Target, cytidylate kinase from Bacillota: MKHRILTISREFGSGGRTIGKKVAGQLGIPCYDRELIEKIAVESGFDPSYVQAAEESAPAGLLGAFSSNRAFGPTNEDRLWQAQRQVILDLAAQGPCVIVGRCADYILRDKADCLTAFIHADRAFRARRIVEVYGERDQAPEARIREKDKRRAAWHRFYTDEKWGDVKNYQICLDSGILGIDRCAELLRMLY

Starting binder, a 64-residue minibinder: DDEIIKRSLEIMAEQAENMSKFAKNIAENAGKMSPEELARKMKRLLKMKNALEFLEDIFDPEDD

Here is the predicted structure of the unmutated complex.
Amino acid sequence: MKHRILTISREFGSGGRTIGKKVAGQLGIPCYDRELIEKIAVESGFDPSYVQAAEESAPAGLLGAFSSNRAFGPTNEDRLWQAQRQVILDLAAQGPCVIVGRCADYILRDKADCLTAFIHADRAFRARRIVEVYGERDQAPEARIREKDKRRAAWHRFYTDEKWGDVKNYQICLDSGILGIDRCAELLRMLY
Amino acid sequence: DDEIIKRSLEIMAEQAENMSKFAKNIAENAGKMSPEELARKMKRLLKMKNALEFLEDIFDPEDD
């Protein structure tokens, strides 16, 4: 049975996680953000039952990537991706939810009834927001944005072979810097 | 959770060591590699880096 899932990808500092949590609260459904997905993936990535299920679901080509490594060799990065993928598949199978980040839009393609969204905003807005939300750091806010967006784009490209943030890959793209967090949440709730 | 943090740090340390060993092997053997083989090994090293960054992000509160 396919459940209704809202997937949110976002530029760092655009408020995508905040929007996702707000929509989930308004709909009375769970929100699974990057942090929660990653924690579950780390815990389950070394559980024998989870590892076996992920390996049985993986394309046959992944088995040919084995190389010798002590505790976290080349196969361990594939295991982490597969564990994360399996977590997202399992969460989407449990019921309606909001999933923020981690290529959920790609992973759930044809696996769930998805509303796929990308949240963006101009750099000045995002720089101000991350200082307001997370405070000042030694690293300038513009550099924090550039580094994290680069990591998100690289992760997405590497595992999906698609361009992170390409408008053709999402059913809706919203500029939170212009629209505001609350209006973005309202629009997504309406489309859900 | 202190246990998840400790486990994550242990995995990160091992991944960094594995990346170092792999990079040294590439450097030692670069003159013997075809362009295709070198590209494949560099792609592998990037994949190892992506996994390390995944682990770094686990407890990073800056997600919005």
């Amino acid at each position: 049975m396919k459940h209704r899932i809202l997937t949110i990808s976002r530029e760092f500092g655009s408020g995508g996680r905040t929007i996702g949590k707000k929509v989930a609260g308004q709909l009375g459904i769970p929100c699974y953000d990057r942090e929660l997905i990653e924690k579950i993936a780390v815990e389950s990535g070394f559980d024998p039952s989870y590892v076996q299920a992920a390996e049985e679901s993986a394309p046959a080509g992944l088995l040919g990537a084995f190389s010798s490594n002590r505790a976290f060799g080349p196969t361990n990065e594939d295991r982490l991706w597969q564990a994360q993928r399996q977590v997202i598949l399992d969460l989407a199978a449990q019921g309606p939810c909001v999933i923020v980040g981690r290529c959920a839009d790609y992973i759930l393609r044809d696996k769930a009834d998805c509303l796929t969204a990308f949240i963006h905003a101009d750099r000045a807005f995002r720089a101000r927001r991350i200082v307001e939300v997370y405070g000042e750091r030694d690293q300038a806010p513009e550099a924090r944005i550039r580094e994290k967006d680069k990591r998100r784009a690289a992760w997405h490209r590497f595992y999906t072979d698609e361009k992170w943030g390409d408008v053709k890959n999402y059913q809706i793209c919203l500029d939170s810097g212009i629209l505001g967090i609350d209006r973005c949440a309202e629009l997504l709730r309406m489309l859900y | 959770d202190d246990e998840i943090i400790k486990r994550s740090l242990e995995i990160m340390a091992e991944q960094a060591e594995n990346m170092s060993k792999f990079a040294k092997n590439i450097a030692e053997n670069a003159g013997k590699m075809s362009p295709e083989e070198l590209a494949r090994k560099m792609k592998r090293l990037l994949k190892m880096k992506n996994a390390l960054e995944f682990l770094e992000d686990i407890f990073d509160p800056e997600d919005d």

The site was largely helical. The binder's second helix lay along a partly apolar surface that included target V42, L80, W155 and F158, bordered by charged target residues such as E77, D78 and R151. The first helix reached target F46. The acidic C-terminal tail extended among basic target side chains and ended at the glycine-rich segment around target G15. All structures and outcomes below were computed, not measured, and real binding may differ.

## Round 1: I4V

Binder I4, in the first helix, only grazed target E43. With the smaller valine, the score was essentially unchanged. The variant could not be placed reliably, leaving its contacts unknown, and the starting design remained the reference.

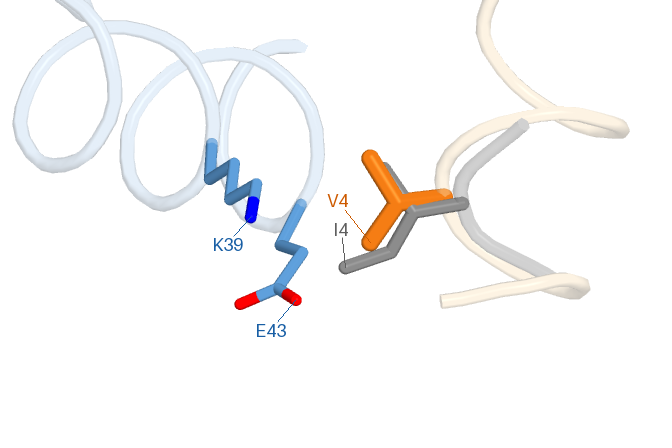
I4V near target K39 and E43, with the old side chain in gray, the new one in orange and target residues in blue. Here and below, any dashes link polar atoms that lie close in one sampled model; the description keeps to bonds found in a majority of the models.

## Round 2: P61F

Binder P61, in the tail, made a backbone hydrogen bond to target Y134. The calculation neither favored nor disfavored phenylalanine, which was not adopted. The modelled pose was too uncertain to show whether the ring found a partner.

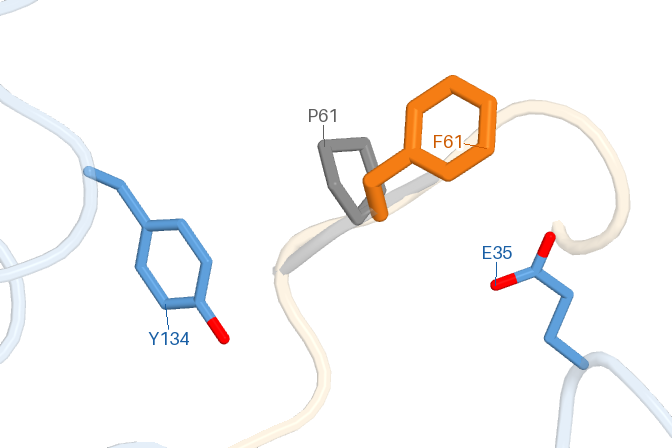
P61F with target E35 and Y134.

## Round 3: N18K

Binder N18, in the first helix, had no consistent contact with the target. Predicted affinity held level on replacement with lysine, and the reference stood. The longer side chain just reached target N76, apparently too lightly to matter.

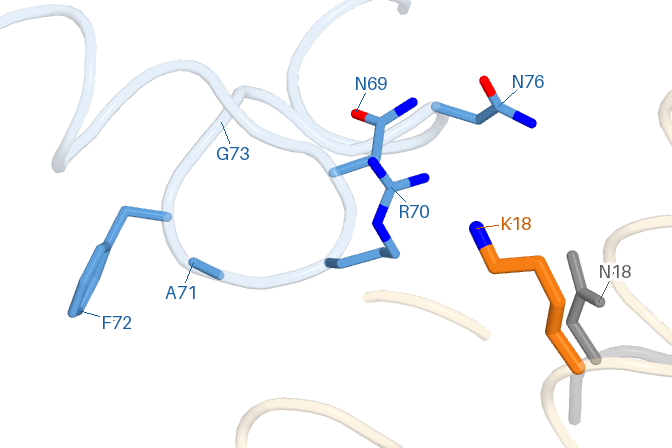
N18K beside target residues N69 to G73 and N76.

## Round 4: E53L

Binder E53, in the second helix, rested against target R151. The leucine variant was predicted to bind about as well and was not kept. L53 only brushed R151, while binder L46 gained contact with target F158. These small changes may have offset each other.

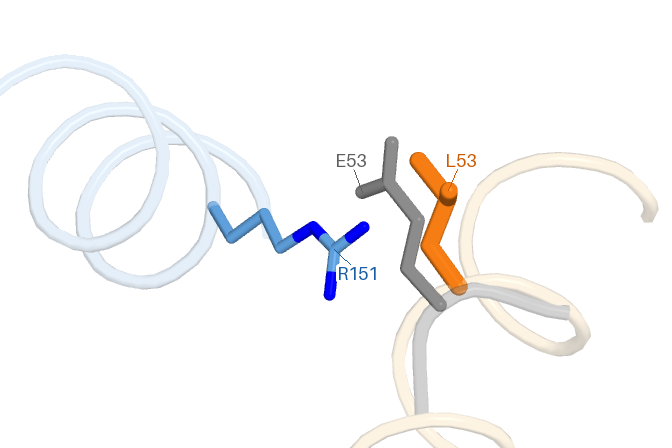
E53L and target R151.

## Round 5: F54W

Binder F54, in the second helix, sat among target E38, L80, R102 and W155. Tryptophan scored comparably, so phenylalanine stayed. The larger ring touched target Q84 in place of R102 and kept the other partners. Elsewhere, binder Q15 gained a hydrogen bond to target N76, and binder D64 lost one to target S14. The pocket seemed to accept either aromatic residue.

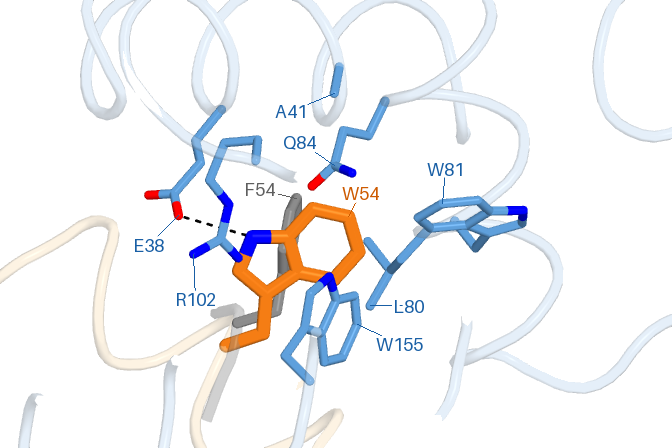
F54W among target E38, A41, L80, W81, Q84, R102 and W155.

## Round 6: I11L

Binder I11, in the first helix, leaned on target F46. Replacement with leucine was predicted to stabilize the complex, and this variant became the reference. L11 touched the same residue, so the contacts did not explain the gain. Leucine's different branching or greater helix propensity may have contributed.

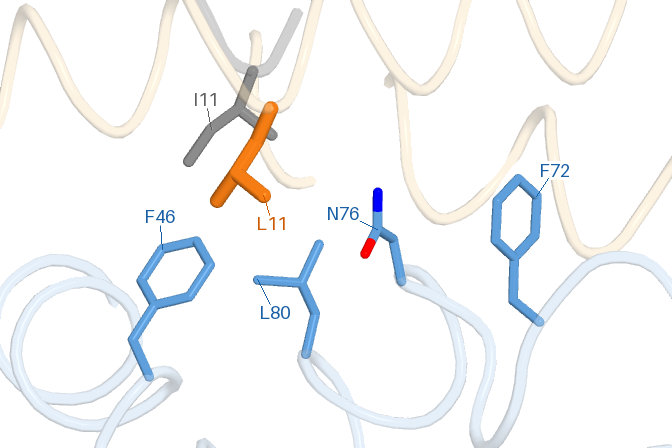
I11L with target F46, F72, N76 and L80.

## Round 7: K47R

Binder K47, in the second helix, lay against target E77 and F158 and formed a salt bridge with target D78. Arginine was disfavored by the calculation and was discarded. R47 retained only the F158 contact. New contacts with target F72 and G73 appeared elsewhere, but binder E53 lost a salt bridge to target R151, and binder D64 lost backbone hydrogen bonds to target G13 and S14. Positive charge alone was evidently insufficient, perhaps because the broad guanidinium group fitted poorly where the lysine amine had met D78.

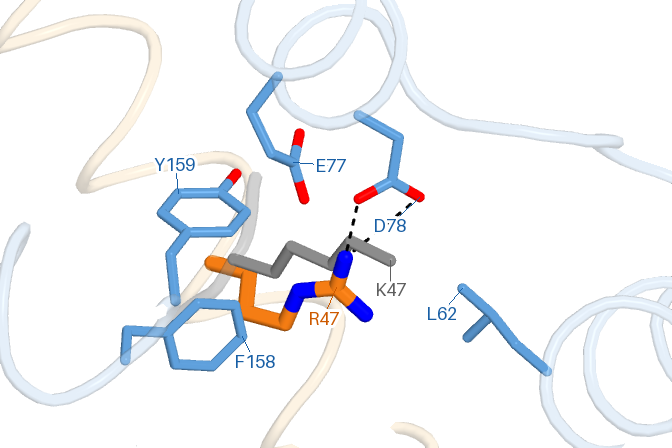
K47R with target L62, E77, D78, F158 and Y159.

## Round 8: K43R

Binder K43, in the second helix, was in marginal contact with target F158. Arginine made no appreciable difference to predicted binding and was not carried forward. R43 was similarly peripheral. Polar contacts shifted elsewhere, including loss of the salt bridge from binder E53 to target R151, with no evident net effect.

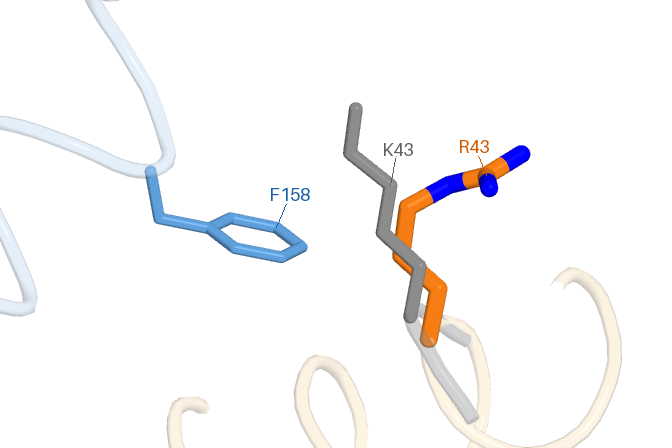
K43R beside target F158.

## Round 9: R7T

Binder R7, in the first helix, donated a hydrogen bond to the backbone of target E43. The threonine variant was on a par with the reference by the score and was set aside. T7 instead nestled against target V42 and F46, and this apolar contact may have compensated for the missing bond.

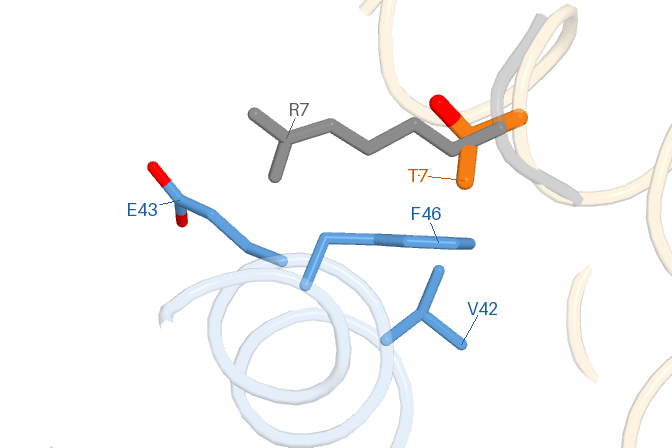
R7T with target V42, E43 and F46.

## Round 10: K47V

Binder K47, which touched target E77 and F158 and paired with target D78, was replaced with valine. Predicted affinity fell, and lysine was retained. No dependable pose emerged, so any explanation is tentative, but valine is short, uncharged and unable to form the salt bridge.

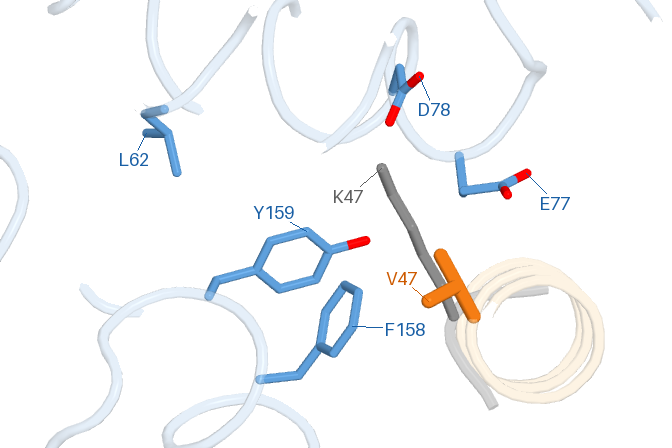
K47V with target L62, E77, D78, F158 and Y159.

## Round 11: E62Y

Binder E62, in the tail, formed salt bridges with target R137 and R144. It also lay against target F12, Y134 and R137, and its backbone hydrogen-bonded to target K148. The tyrosine variant was predicted to bind worse and was dropped. Its placement was uncertain, although removing a carboxylate from between arginines was a plausible cause of the decline.

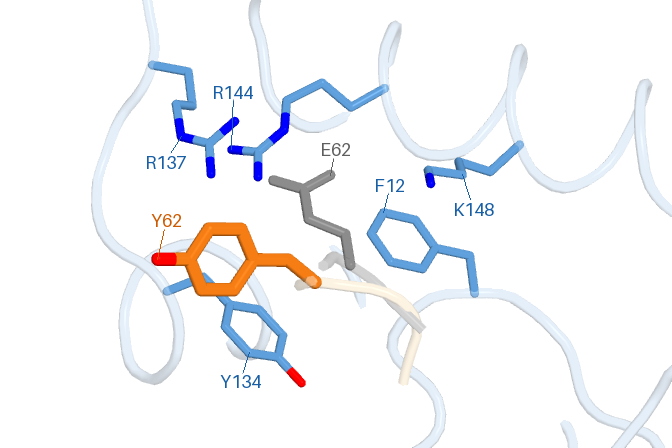
E62Y among target F12, Y134, R137, R144 and K148.

## Round 12: N50L

Binder N50, in the second helix, contacted target W155. Leucine was far superior by the score, and the variant, which also carried I11L, became the reference. L50 spread across target A154, W155 and F158, while binder R44 lost contact with target T75. Covering this hydrophobic patch with an apolar side chain, instead of an amide that is costly to desolvate, probably accounted for the gain.

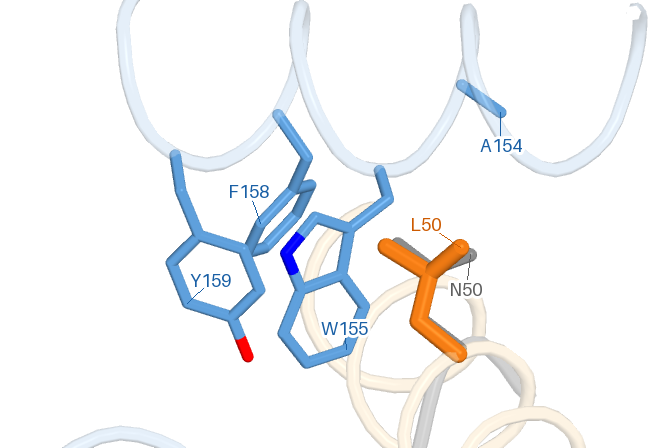
N50L with target A154, W155, F158 and Y159.

## Round 13: K47M

Binder K47, still touching target E77 and F158 and paired with target D78, was replaced with methionine. This was predicted to destabilize the complex severely, and the reference was kept. M47 lay against target W155, F158 and Y159 but abandoned both acidic residues. Binder L46 and L50 lost contact with F158, and binder F54 with target Q84. New salt bridges in and near the tail did not compensate. Like arginine and valine, methionine probably failed to reproduce lysine's combination of a slender chain and a charge placed at D78.

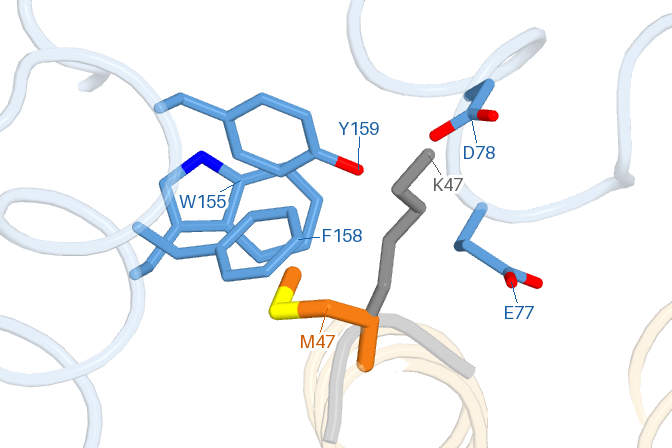
K47M with target E77, D78, W155, F158 and Y159.

## Round 14: D64F

Binder D64, the terminal residue, hydrogen-bonded to the backbone of target S14 through T18 and formed a salt bridge with target R129. It also engaged the T18 side chain and target Y134. With phenylalanine, predicted affinity fell sharply, and the variant was rejected. The model could not settle on a pose. Glycine-rich kinase loops typically cradle phosphate, so this one probably suited a compact anion much better than a bulky ring.

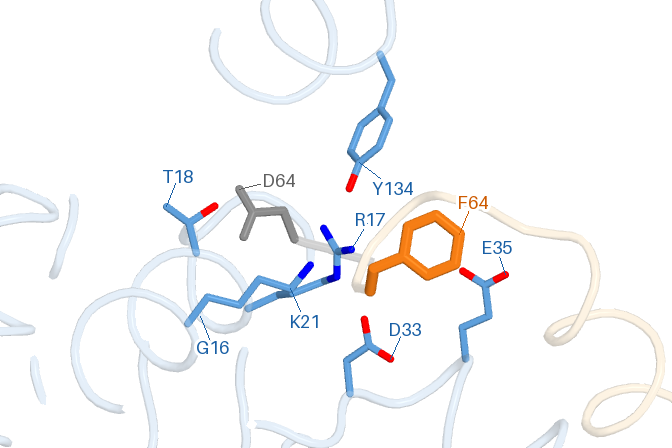
D64F, superimposed on the reference pose, with target G16, R17, T18, K21, D33, E35 and Y134.

## Round 15: L50G and D57E

Both replacements lay in the second helix. Binder L50 covered target A154, W155 and F158. Binder D57 formed salt bridges with target R102 and R151 and a backbone hydrogen bond to target R34, close to the like-charged target E38. The pair was strongly disfavored by the calculation, and neither was kept.

E57 preserved the aspartate's contacts, whereas G50 only skimmed W155 and binder L46 lost contact with F158. Lost hydrophobic cover and glycine's poor helix propensity were plausible causes, consistent with round 12, but the two effects were not separated.

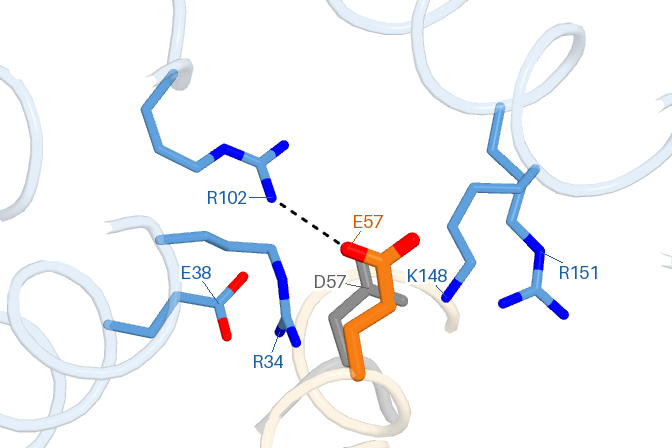
D57E with target R34, E38, R102, K148 and R151.

## Round 16: K43R

K43R was tried again, now in a reference containing L50, where binder K43 rested more fully on target F158. The variant was inferior by the score and was not adopted. R43 still touched F158, and the contacts offered no explanation. The contrast with round 8 suggested that the effect depended on the surrounding sequence.

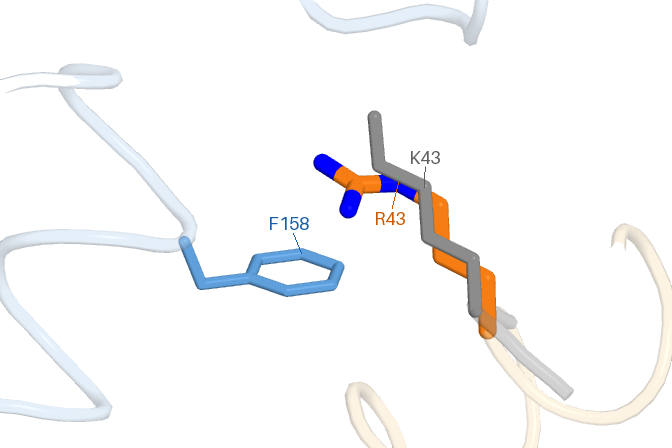
K43R and target F158.

## Round 17: I58N

Binder I58, at the end of the second helix, fitted against target E38, K39 and V42 and made a backbone hydrogen bond to E38. The asparagine variant was predicted to bind much worse and was discarded. N58 made only glancing contact with target R34 and E38. Despite some new contacts elsewhere, binder D63 lost a hydrogen bond to target R152, and binder D64 lost its backbone pairing with target S14 and G15. Isoleucine may have both anchored the helix end and positioned the tail.

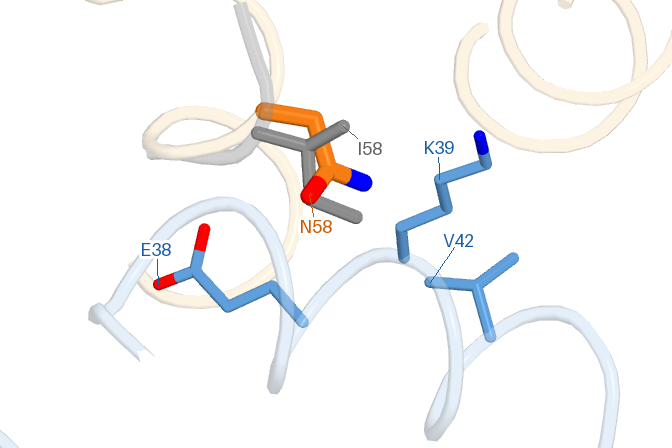
I58N with target E38, K39 and V42.

## Round 18: Q15I and K41A

Binder Q15, in the first helix, hydrogen-bonded to target E77, while binder K41, in the second, had no persistent target contact. Predicted affinity rose with the two replacements, and both entered the reference. I15 lay against target N76, and A41 lightly touched target L63. Binder L11 also reached N76, and binder F22 met target F66. Broader packing may have outweighed the lost hydrogen bond, but neither replacement was tested alone.

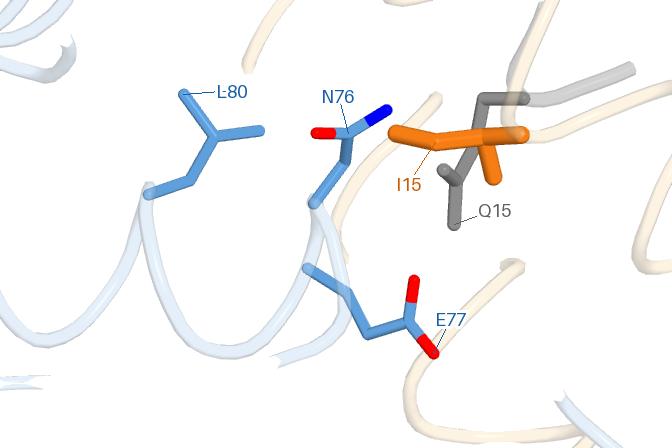
Q15I with target N76, E77 and L80.

## Final design and requirements of the site

The best design carried I11L, Q15I, K41A and N50L. It was far superior to the starting binder by the score, and its interface was predicted with confidence.

Final sequence: DDEIIKRSLELMAEIAENMSKFAKNIAENAGKMSPEELARAMKRLLKMKLALEFLEDIFDPEDD

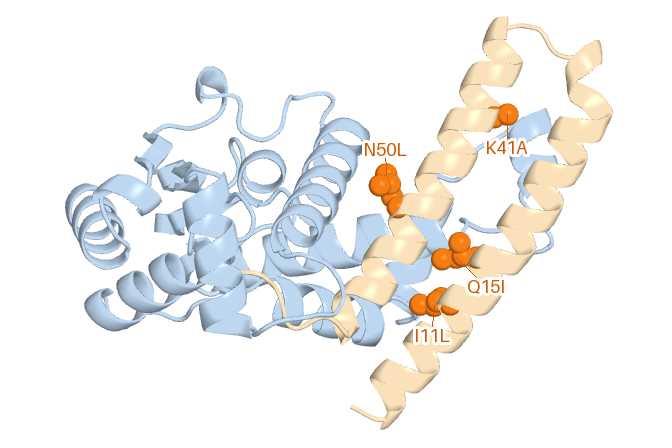
The final complex, with the target in pale blue, the binder in pale orange and side chains that differ from the start as orange spheres.

The predictions favored a hydrophobic face on the binder's second helix: leucine at 50 over target A154, W155 and F158, an aromatic residue at 54 beside target L80 and W155, and isoleucine at 58 against target V42. In the first helix they favored leucine at 11 against target F46. Isoleucine at 15 and alanine at 41 were supported only as a pair.

Charge was favored at specific places. Lysine at binder position 47, paired with target D78, outscored every alternative tried. The tail was best left acidic, with E62 at target R137 and R144, and D64 in the glycine-rich loop beside target R129. Binder D63 paired with target R10, R34 and R152, although it was never varied.

The replacements tried at binder positions 4, 7, 18, 53 and 61 made little difference, though those at 4 and 61 gave uncertain poses. The calculations argued against aromatic residues at 62 or 64, asparagine at 50 or 58, glycine at 50 combined with glutamate at 57, and arginine at 47 or, once L50 was present, at 43.